# Mutating a nanobody against a Bequatrovirus ASCH domain-containing protein

Target, the ASCH domain-containing protein: MSTIHKRREEVVLEFHSDRKTCIGKLTLRGWRSTRTMLEEFYKQLEYYEHVECDDGTIVNEYDIMFIKITEEL

Starting nanobody: QVQLVESGGGVVQPGRSLRLSCAASGFKSNPIGMGWYRQAPGKQRELVASIERYIGETNYADSVKGRFTISRDNSKNTMYLQMNSLKPEDTAVYYCAKIRLEYGEFIVEYWGQGTQVTVSS

This is the structural model for those sequences.
Amino acid sequence: MSTIHKRREEVVLEFHSDRKTCIGKLTLRGWRSTRTMLEEFYKQLEYYEHVECDDGTIVNEYDIMFIKITEEL
Amino acid sequence: QVQLVESGGGVVQPGRSLRLSCAASGFKSNPIGMGWYRQAPGKQRELVASIERYIGETNYADSVKGRFTISRDNSKNTMYLQMNSLKPEDTAVYYCAKIRLEYGEFIVEYWGQGTQVTVSS
């Protein structure tokens, strides 16, 4: 029996409406890789067409120009 | 209705350039992943290049690295493939595709109709 201490992954997504405007942040947490969490996030974004951020702000998919990501380990 | 419409194909001499365009329309939300595939006669369809909308990550087949450039104009929902230094082996039907990544594999959700690129002297 192996005892593996799985590191909980945290990724912060910053949603930007243009080059200088962050309109919200969402932290993804889980026991999955950053890539897997991002894949699942993208599926949900396509389905719901919005995201509720950490502070409760609702960001609509069409307002997101790009996403900046930061891993926090 | 979902549509992916390719344009820009044609017949060119080796060493010349072409620029392909793919206009996406009818999607409920903006496509996150898109790519170009090609199929030469008698061969399997293969990924040429892919681009991710939000983070901007790109991938290229080894055979086209340094010669082809994928890009995206999100305001027009249009993807481009700049093909420089074309070779006869680049001759194929080129397909625009909406893709997603699932467990490290590209899954094609929608295909375009294809545009012919022929490189011959």

The site centers on target Tyr42, on a helix that also carries Arg35, Glu39 and Glu46. Nearby, the target offers acidic Glu49 and Glu61 and hydrophobic Leu38, Leu45, Ile64, Ile67 and Ile69. Every structure and outcome here is computed, and none is measured.

## S29H

Binder Ser29, in CDR1, grazes target Glu46, Glu49 and Glu61. What does S29H do to binding?

Predicted binding holds steady, so serine stays. Histidine rests against Glu46 and Glu61, but the added contact brings no evident benefit.

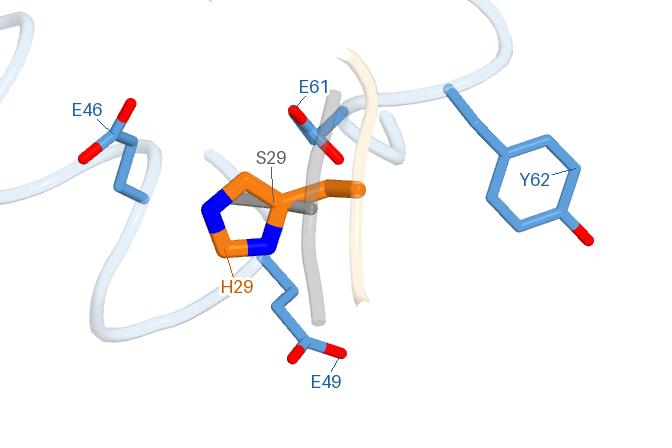
S29H, with the old side chain gray, the new one orange, and target Glu46, Glu49, Glu61 and Tyr62 blue. These views use one predicted model apiece and draw its polar contacts as dashes; only those that persist from model to model count as bonds in the text.

## I32E

Binder Ile32 lies against target Tyr42 and Glu46. How does I32E alter the interaction?

The predicted interaction is diminished, and isoleucine stays. No reliable pose emerges, plausibly because a hydrophobic contact becomes a negative charge beside Glu46.

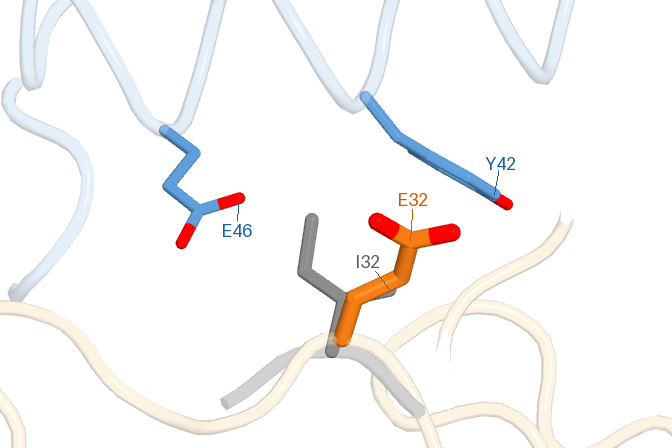
I32E with target Tyr42 and Glu46.

## E52W

Binder Glu52, in CDR2, touches and hydrogen-bonds to target Tyr42. With E52W, which way would binding move?

Downward, the prediction says, so glutamate remains. The variant cannot be placed confidently; tryptophan may be too bulky here.

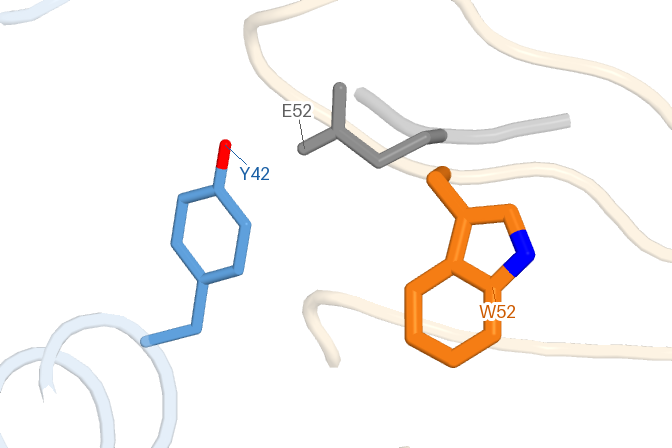
E52W with target Tyr42.

## E57Q and L101Y

Binder Glu57 brushes target Arg35, while Leu101 in CDR3 meets Arg35 and Glu39. What do E57Q and L101Y do to binding?

Nothing notable is predicted, and neither is kept. Both new residues repeat the old contacts.

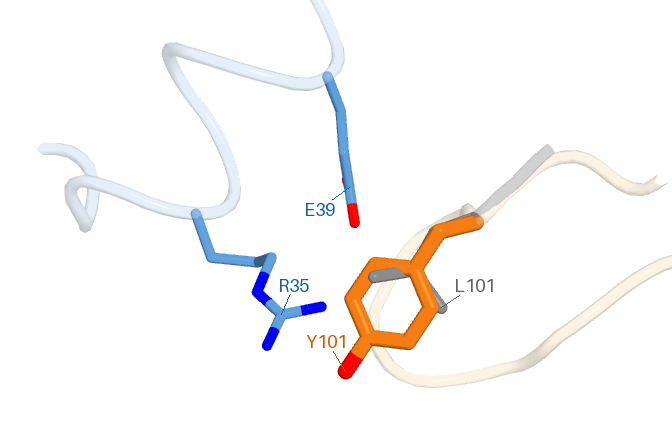
L101Y with target Arg35 and Glu39.

## G33Y

Binder Gly33 has no lasting target contact. How does G33Y alter the interaction?

The modelled interaction is enhanced, making this the best design so far. The new ring leans on target Tyr42, probably filling space that glycine leaves empty. Binder Asn30 also gains contact with target Glu61, while binder Ile55 leaves target Leu38.

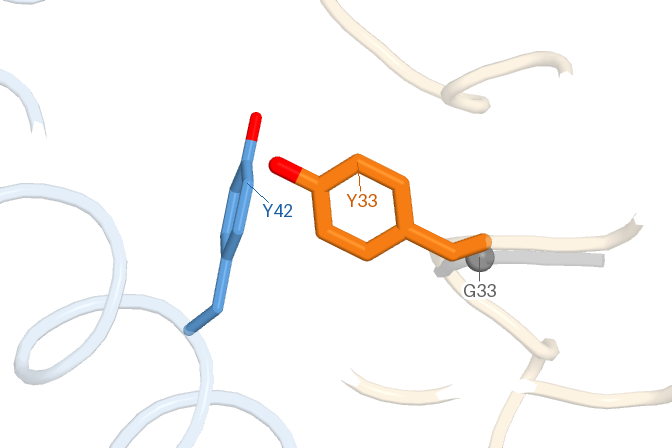
G33Y with target Tyr42.

## I99L and G104D

Binder Ile99 has no steady target partner, and the backbone of binder Gly104 hydrogen-bonds to target Glu39. Where would I99L and G104D move binding?

Probably nowhere: the prediction stays flat, and neither is kept. Aspartate forms a salt bridge with target Arg35 but sits near Glu39, so attraction and repulsion may cancel.

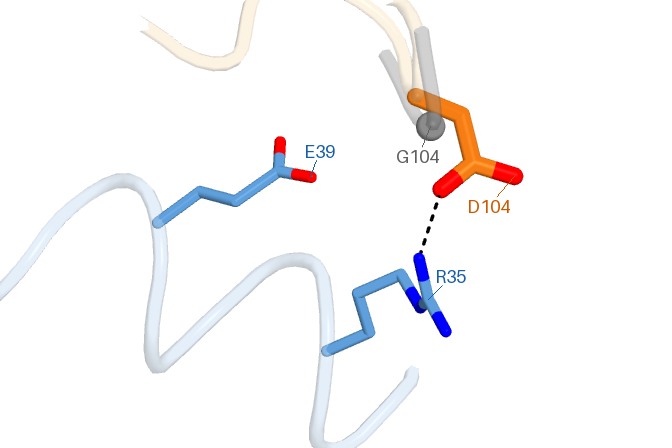
G104D with target Arg35 and Glu39.

## N30R

Binder Asn30 touches and hydrogen-bonds to target Glu61. What does N30R do to binding?

It strengthens predicted binding and is carried forward. Arginine forms a salt bridge with Glu61, hydrogen-bonds to the target backbone at Glu61 and Ile64, and lies against target Tyr62. Its reach and positive charge likely suit this acidic edge.

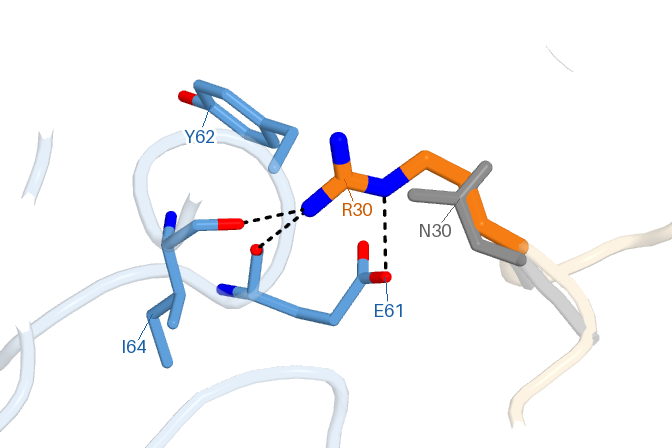
N30R with target Glu61, Tyr62 and Ile64.

## I32L and Y103N

Binder Ile32 contacts target Tyr42 and Glu46, and binder Tyr103 hydrogen-bonds through its backbone to target Glu39. How do I32L and Y103N alter the interaction?

The predicted interaction is greatly diminished, and both are dropped. Leucine retains only Tyr42, asparagine makes no lasting contact, and binder Arg30 rearranges, losing its salt bridge. Either mutation could be responsible.

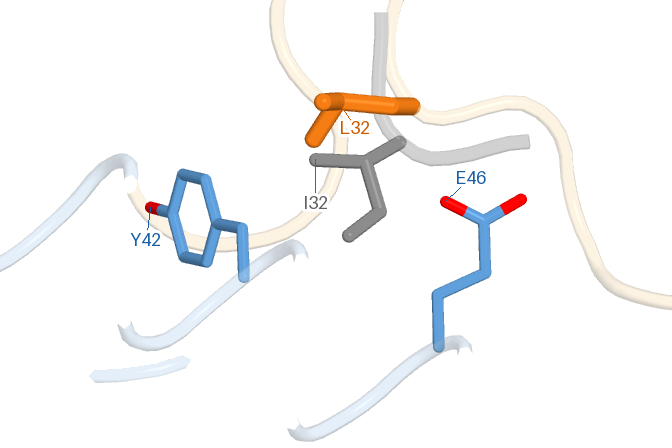
I32L with target Tyr42 and Glu46.

## P31L and Y33G

Binder Pro31 has no steady target contact, while binder Tyr33 rests on target Tyr42. Which way would P31L and Y33G move binding?

Sharply downward in the prediction, so neither is kept. No dependable pose remains. Removing the helpful ring probably hurts, and losing proline may also loosen CDR1.

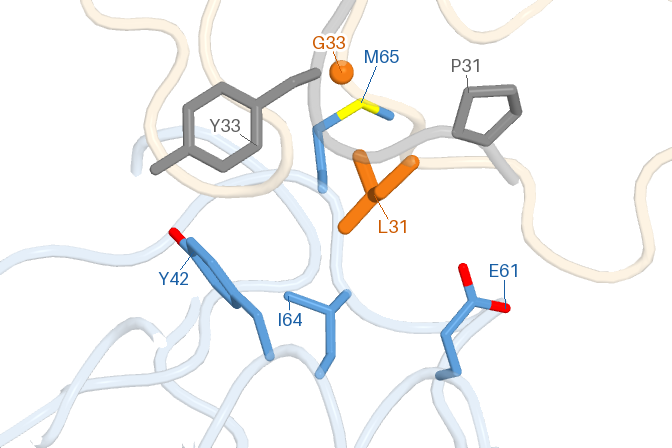
P31L and Y33G laid onto the earlier design's pose, with target Tyr42, Glu61, Ile64 and Met65.

## E102D

Binder Glu102 forms a salt bridge with target Lys43. What does E102D do to binding?

Computed binding holds steady, and glutamate stays. Aspartate preserves the bridge, suggesting that either length serves.

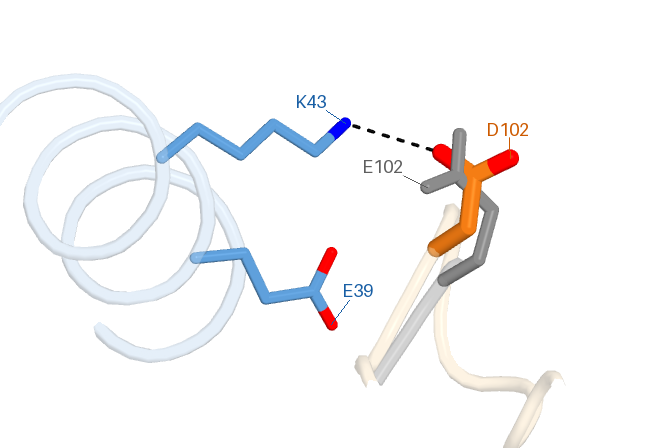
E102D with target Glu39 and Lys43.

## E52D and Y103G

Binder Glu52 hydrogen-bonds to target Tyr42, and the backbone of binder Tyr103 to target Glu39. How do E52D and Y103G alter the interaction?

The modelled interaction is diminished, and both are discarded. Both bonds survive and binder Ile55 regains target Leu38, so the contacts do not explain the decline.

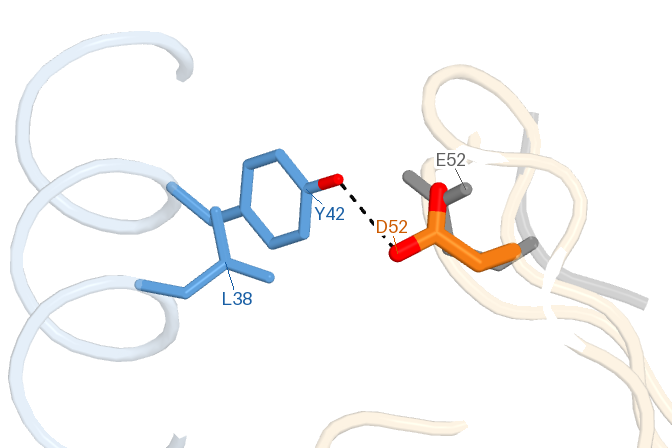
E52D with target Leu38 and Tyr42.

## I99L and L101V

Binder Ile99 still lacks a target partner, and binder Leu101 now touches target Glu39. Where would I99L and L101V move binding?

Upward, by prediction, and both join the best design so far. Unchanged contacts leave the gain unexplained. I99L also appears in an earlier neutral pair, which hints at valine, but no step isolates it.

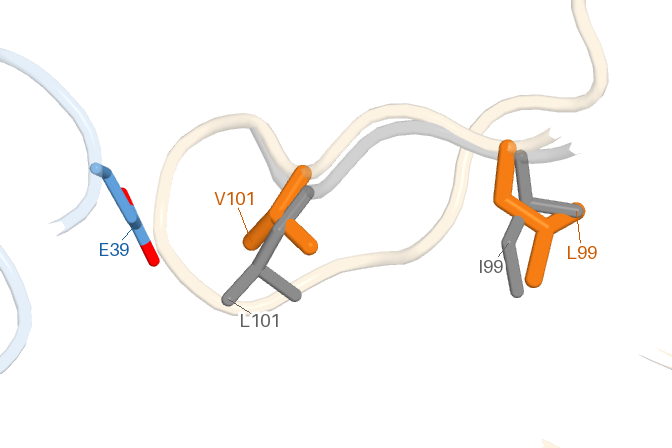
L101V and I99L with target Glu39.

## S29V

Binder Ser29 still skims target Glu46, Glu49 and Glu61. What does S29V do to binding?

It weakens predicted binding and is dropped. Valine presses against all three glutamates, perhaps shielding their charges from water without offering a hydrogen bond.

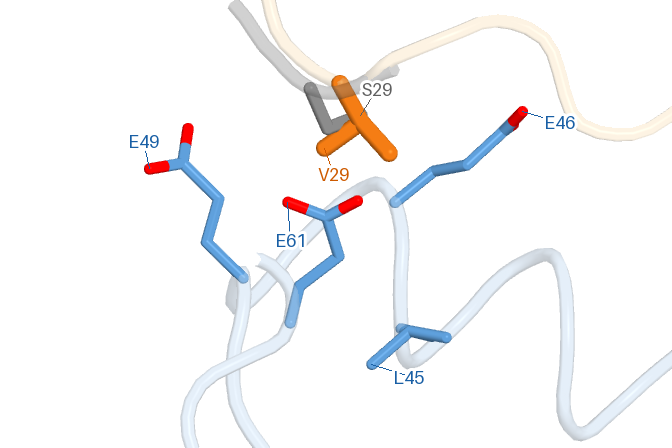
S29V with target Leu45, Glu46, Glu49 and Glu61.

## S29K and V101Y

Binder Ser29 lightly touches those same glutamates, and binder Val101 contacts target Glu39. How do S29K and V101Y alter the interaction?

The computed interaction is diminished, so neither stays. Lysine forms a salt bridge with target Glu49 and bonds to the backbone of target Glu46, while tyrosine meets target Arg35 and Glu39. However, binder Lys98 loses its bridge to Glu46, which may offset those gains. The two mutations' effects cannot be separated.

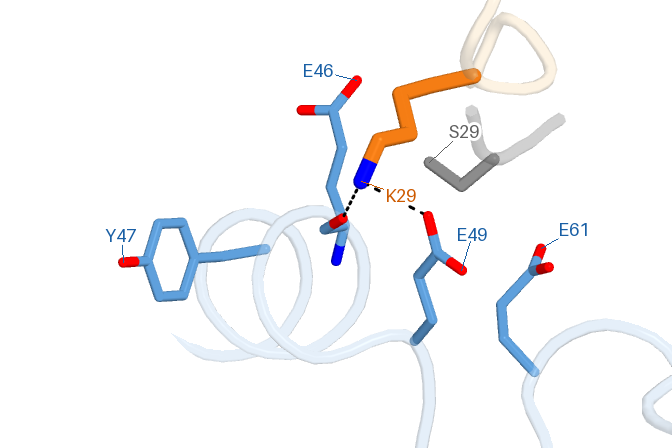
S29K with target Glu46, Tyr47, Glu49 and Glu61.

## R53V and G104D

Binder Arg53 grazes target Met65, and the backbone of binder Gly104 bonds to target Glu39. Which way would R53V and G104D move binding?

Upward in the prediction, giving a new best design so far. Valine only brushes Met65, and aspartate has no stable contact. Elsewhere, binder Tyr33 gains a hydrogen bond to Glu39 and binder Ile55 regains target Leu38, although binder Arg30 loses its salt bridge. The benefit may come indirectly, from loops resettling.

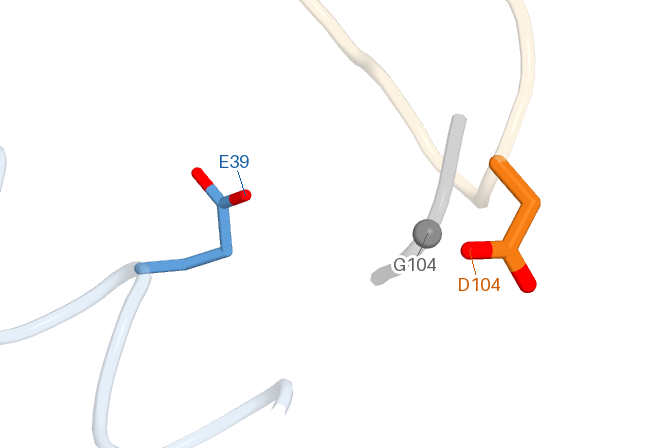
G104D with target Glu39.

## R30N and Y33F

Binder Arg30 hydrogen-bonds to target Glu61 and Ile64, and binder Tyr33 to target Glu39. What do R30N and Y33F do to binding?

They greatly weaken predicted binding and are rejected. Asparagine holds Glu61 but misses Ile64, while phenylalanine, lacking the hydroxyl, leaves Glu39 for target Tyr42. Binder Glu57 also loses a salt bridge to target Arg35. These losses probably outweigh new salt bridges from CDR3.

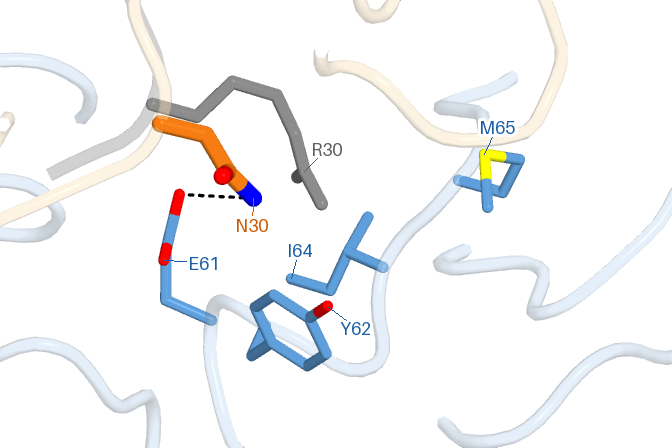
R30N with target Glu61, Tyr62, Ile64 and Met65.

## I32V and E52V

Binder Ile32 lies against target Tyr42 and Glu46, and binder Glu52 hydrogen-bonds to Tyr42. How do I32V and E52V alter the interaction?

The predicted interaction falls steeply, and neither is kept. Both valines maintain the packing, but position 52 loses its hydrogen bond. That may contribute, though the smaller side chain at 32 could also matter.

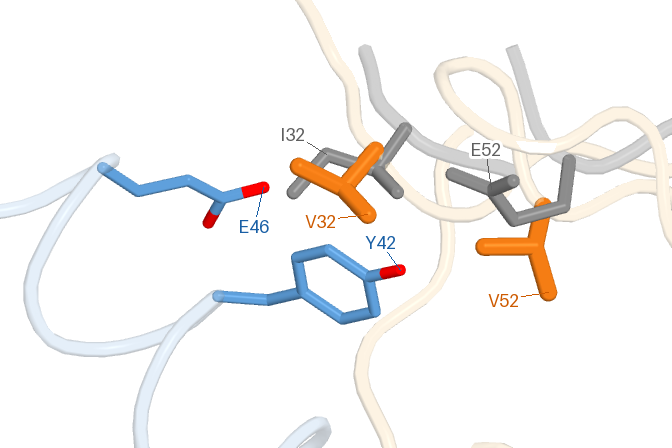
I32V and E52V with target Tyr42 and Glu46.

## I55V and E105Y

Binder Ile55 contacts target Leu38, Ile67 and Ile69, while binder Glu105 has no regular partner. Where would I55V and E105Y move binding?

It is expected to stay flat, so neither is adopted. Valine keeps Ile67 and Ile69, apparently enough, and tyrosine finds no lasting contact. Binder Glu57 loses its bridge to target Arg35 without evident cost.

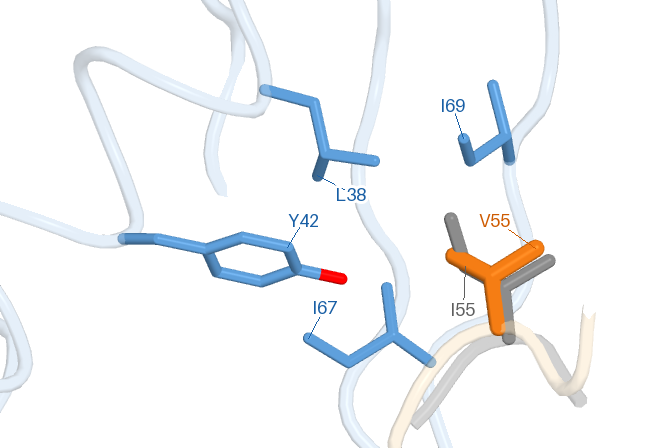
I55V with target Leu38, Tyr42, Ile67 and Ile69.

## The resulting design

The best design overall carries N30R, G33Y, R53V, I99L, L101V and G104D. Its predicted binding is far better than the starting nanobody's, with moderate confidence in the modelled interface.

Final nanobody: QVQLVESGGGVVQPGRSLRLSCAASGFKSRPIYMGWYRQAPGKQRELVASIEVYIGETNYADSVKGRFTISRDNSKNTMYLQMNSLKPEDTAVYYCAKLRVEYDEFIVEYWGQGTQVTVSS

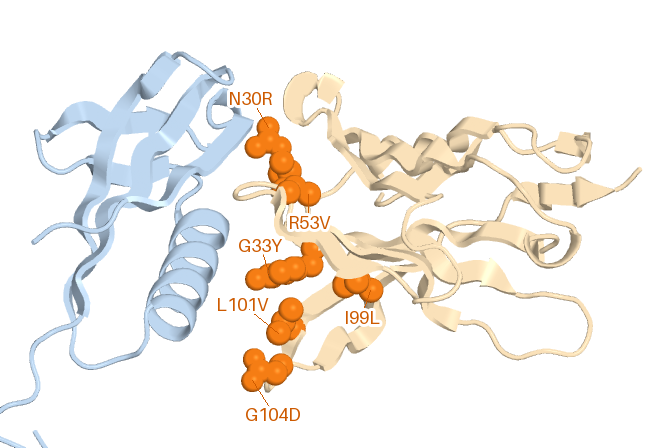
The final complex, with the target pale blue, the binder pale orange and the mutated side chains as orange spheres.

## What this target wants

The predictions favor an interface carried by CDR1 and CDR2. Around target Tyr42, they prefer hydrophobic isoleucine at binder position 32 and hydrogen-bonding glutamate at 52. Tyrosine at 33 offers a ring for Tyr42 or a hydroxyl for target Glu39, and arginine at 30 reaches the target backbone at Ile64. Binder Tyr54, never varied, and Ile55 cover the hydrophobic patch, with Tyr54 also pairing backbones with target Ile67.

The predictions disfavor an acid at binder position 32, tryptophan at 52 and valine at 29. Both pairs that replace binder Tyr103 also fare worse, though its own role is not isolated. Extra contacts or salt bridges alone do not reliably improve predicted binding, so each is best judged alongside what shifts elsewhere.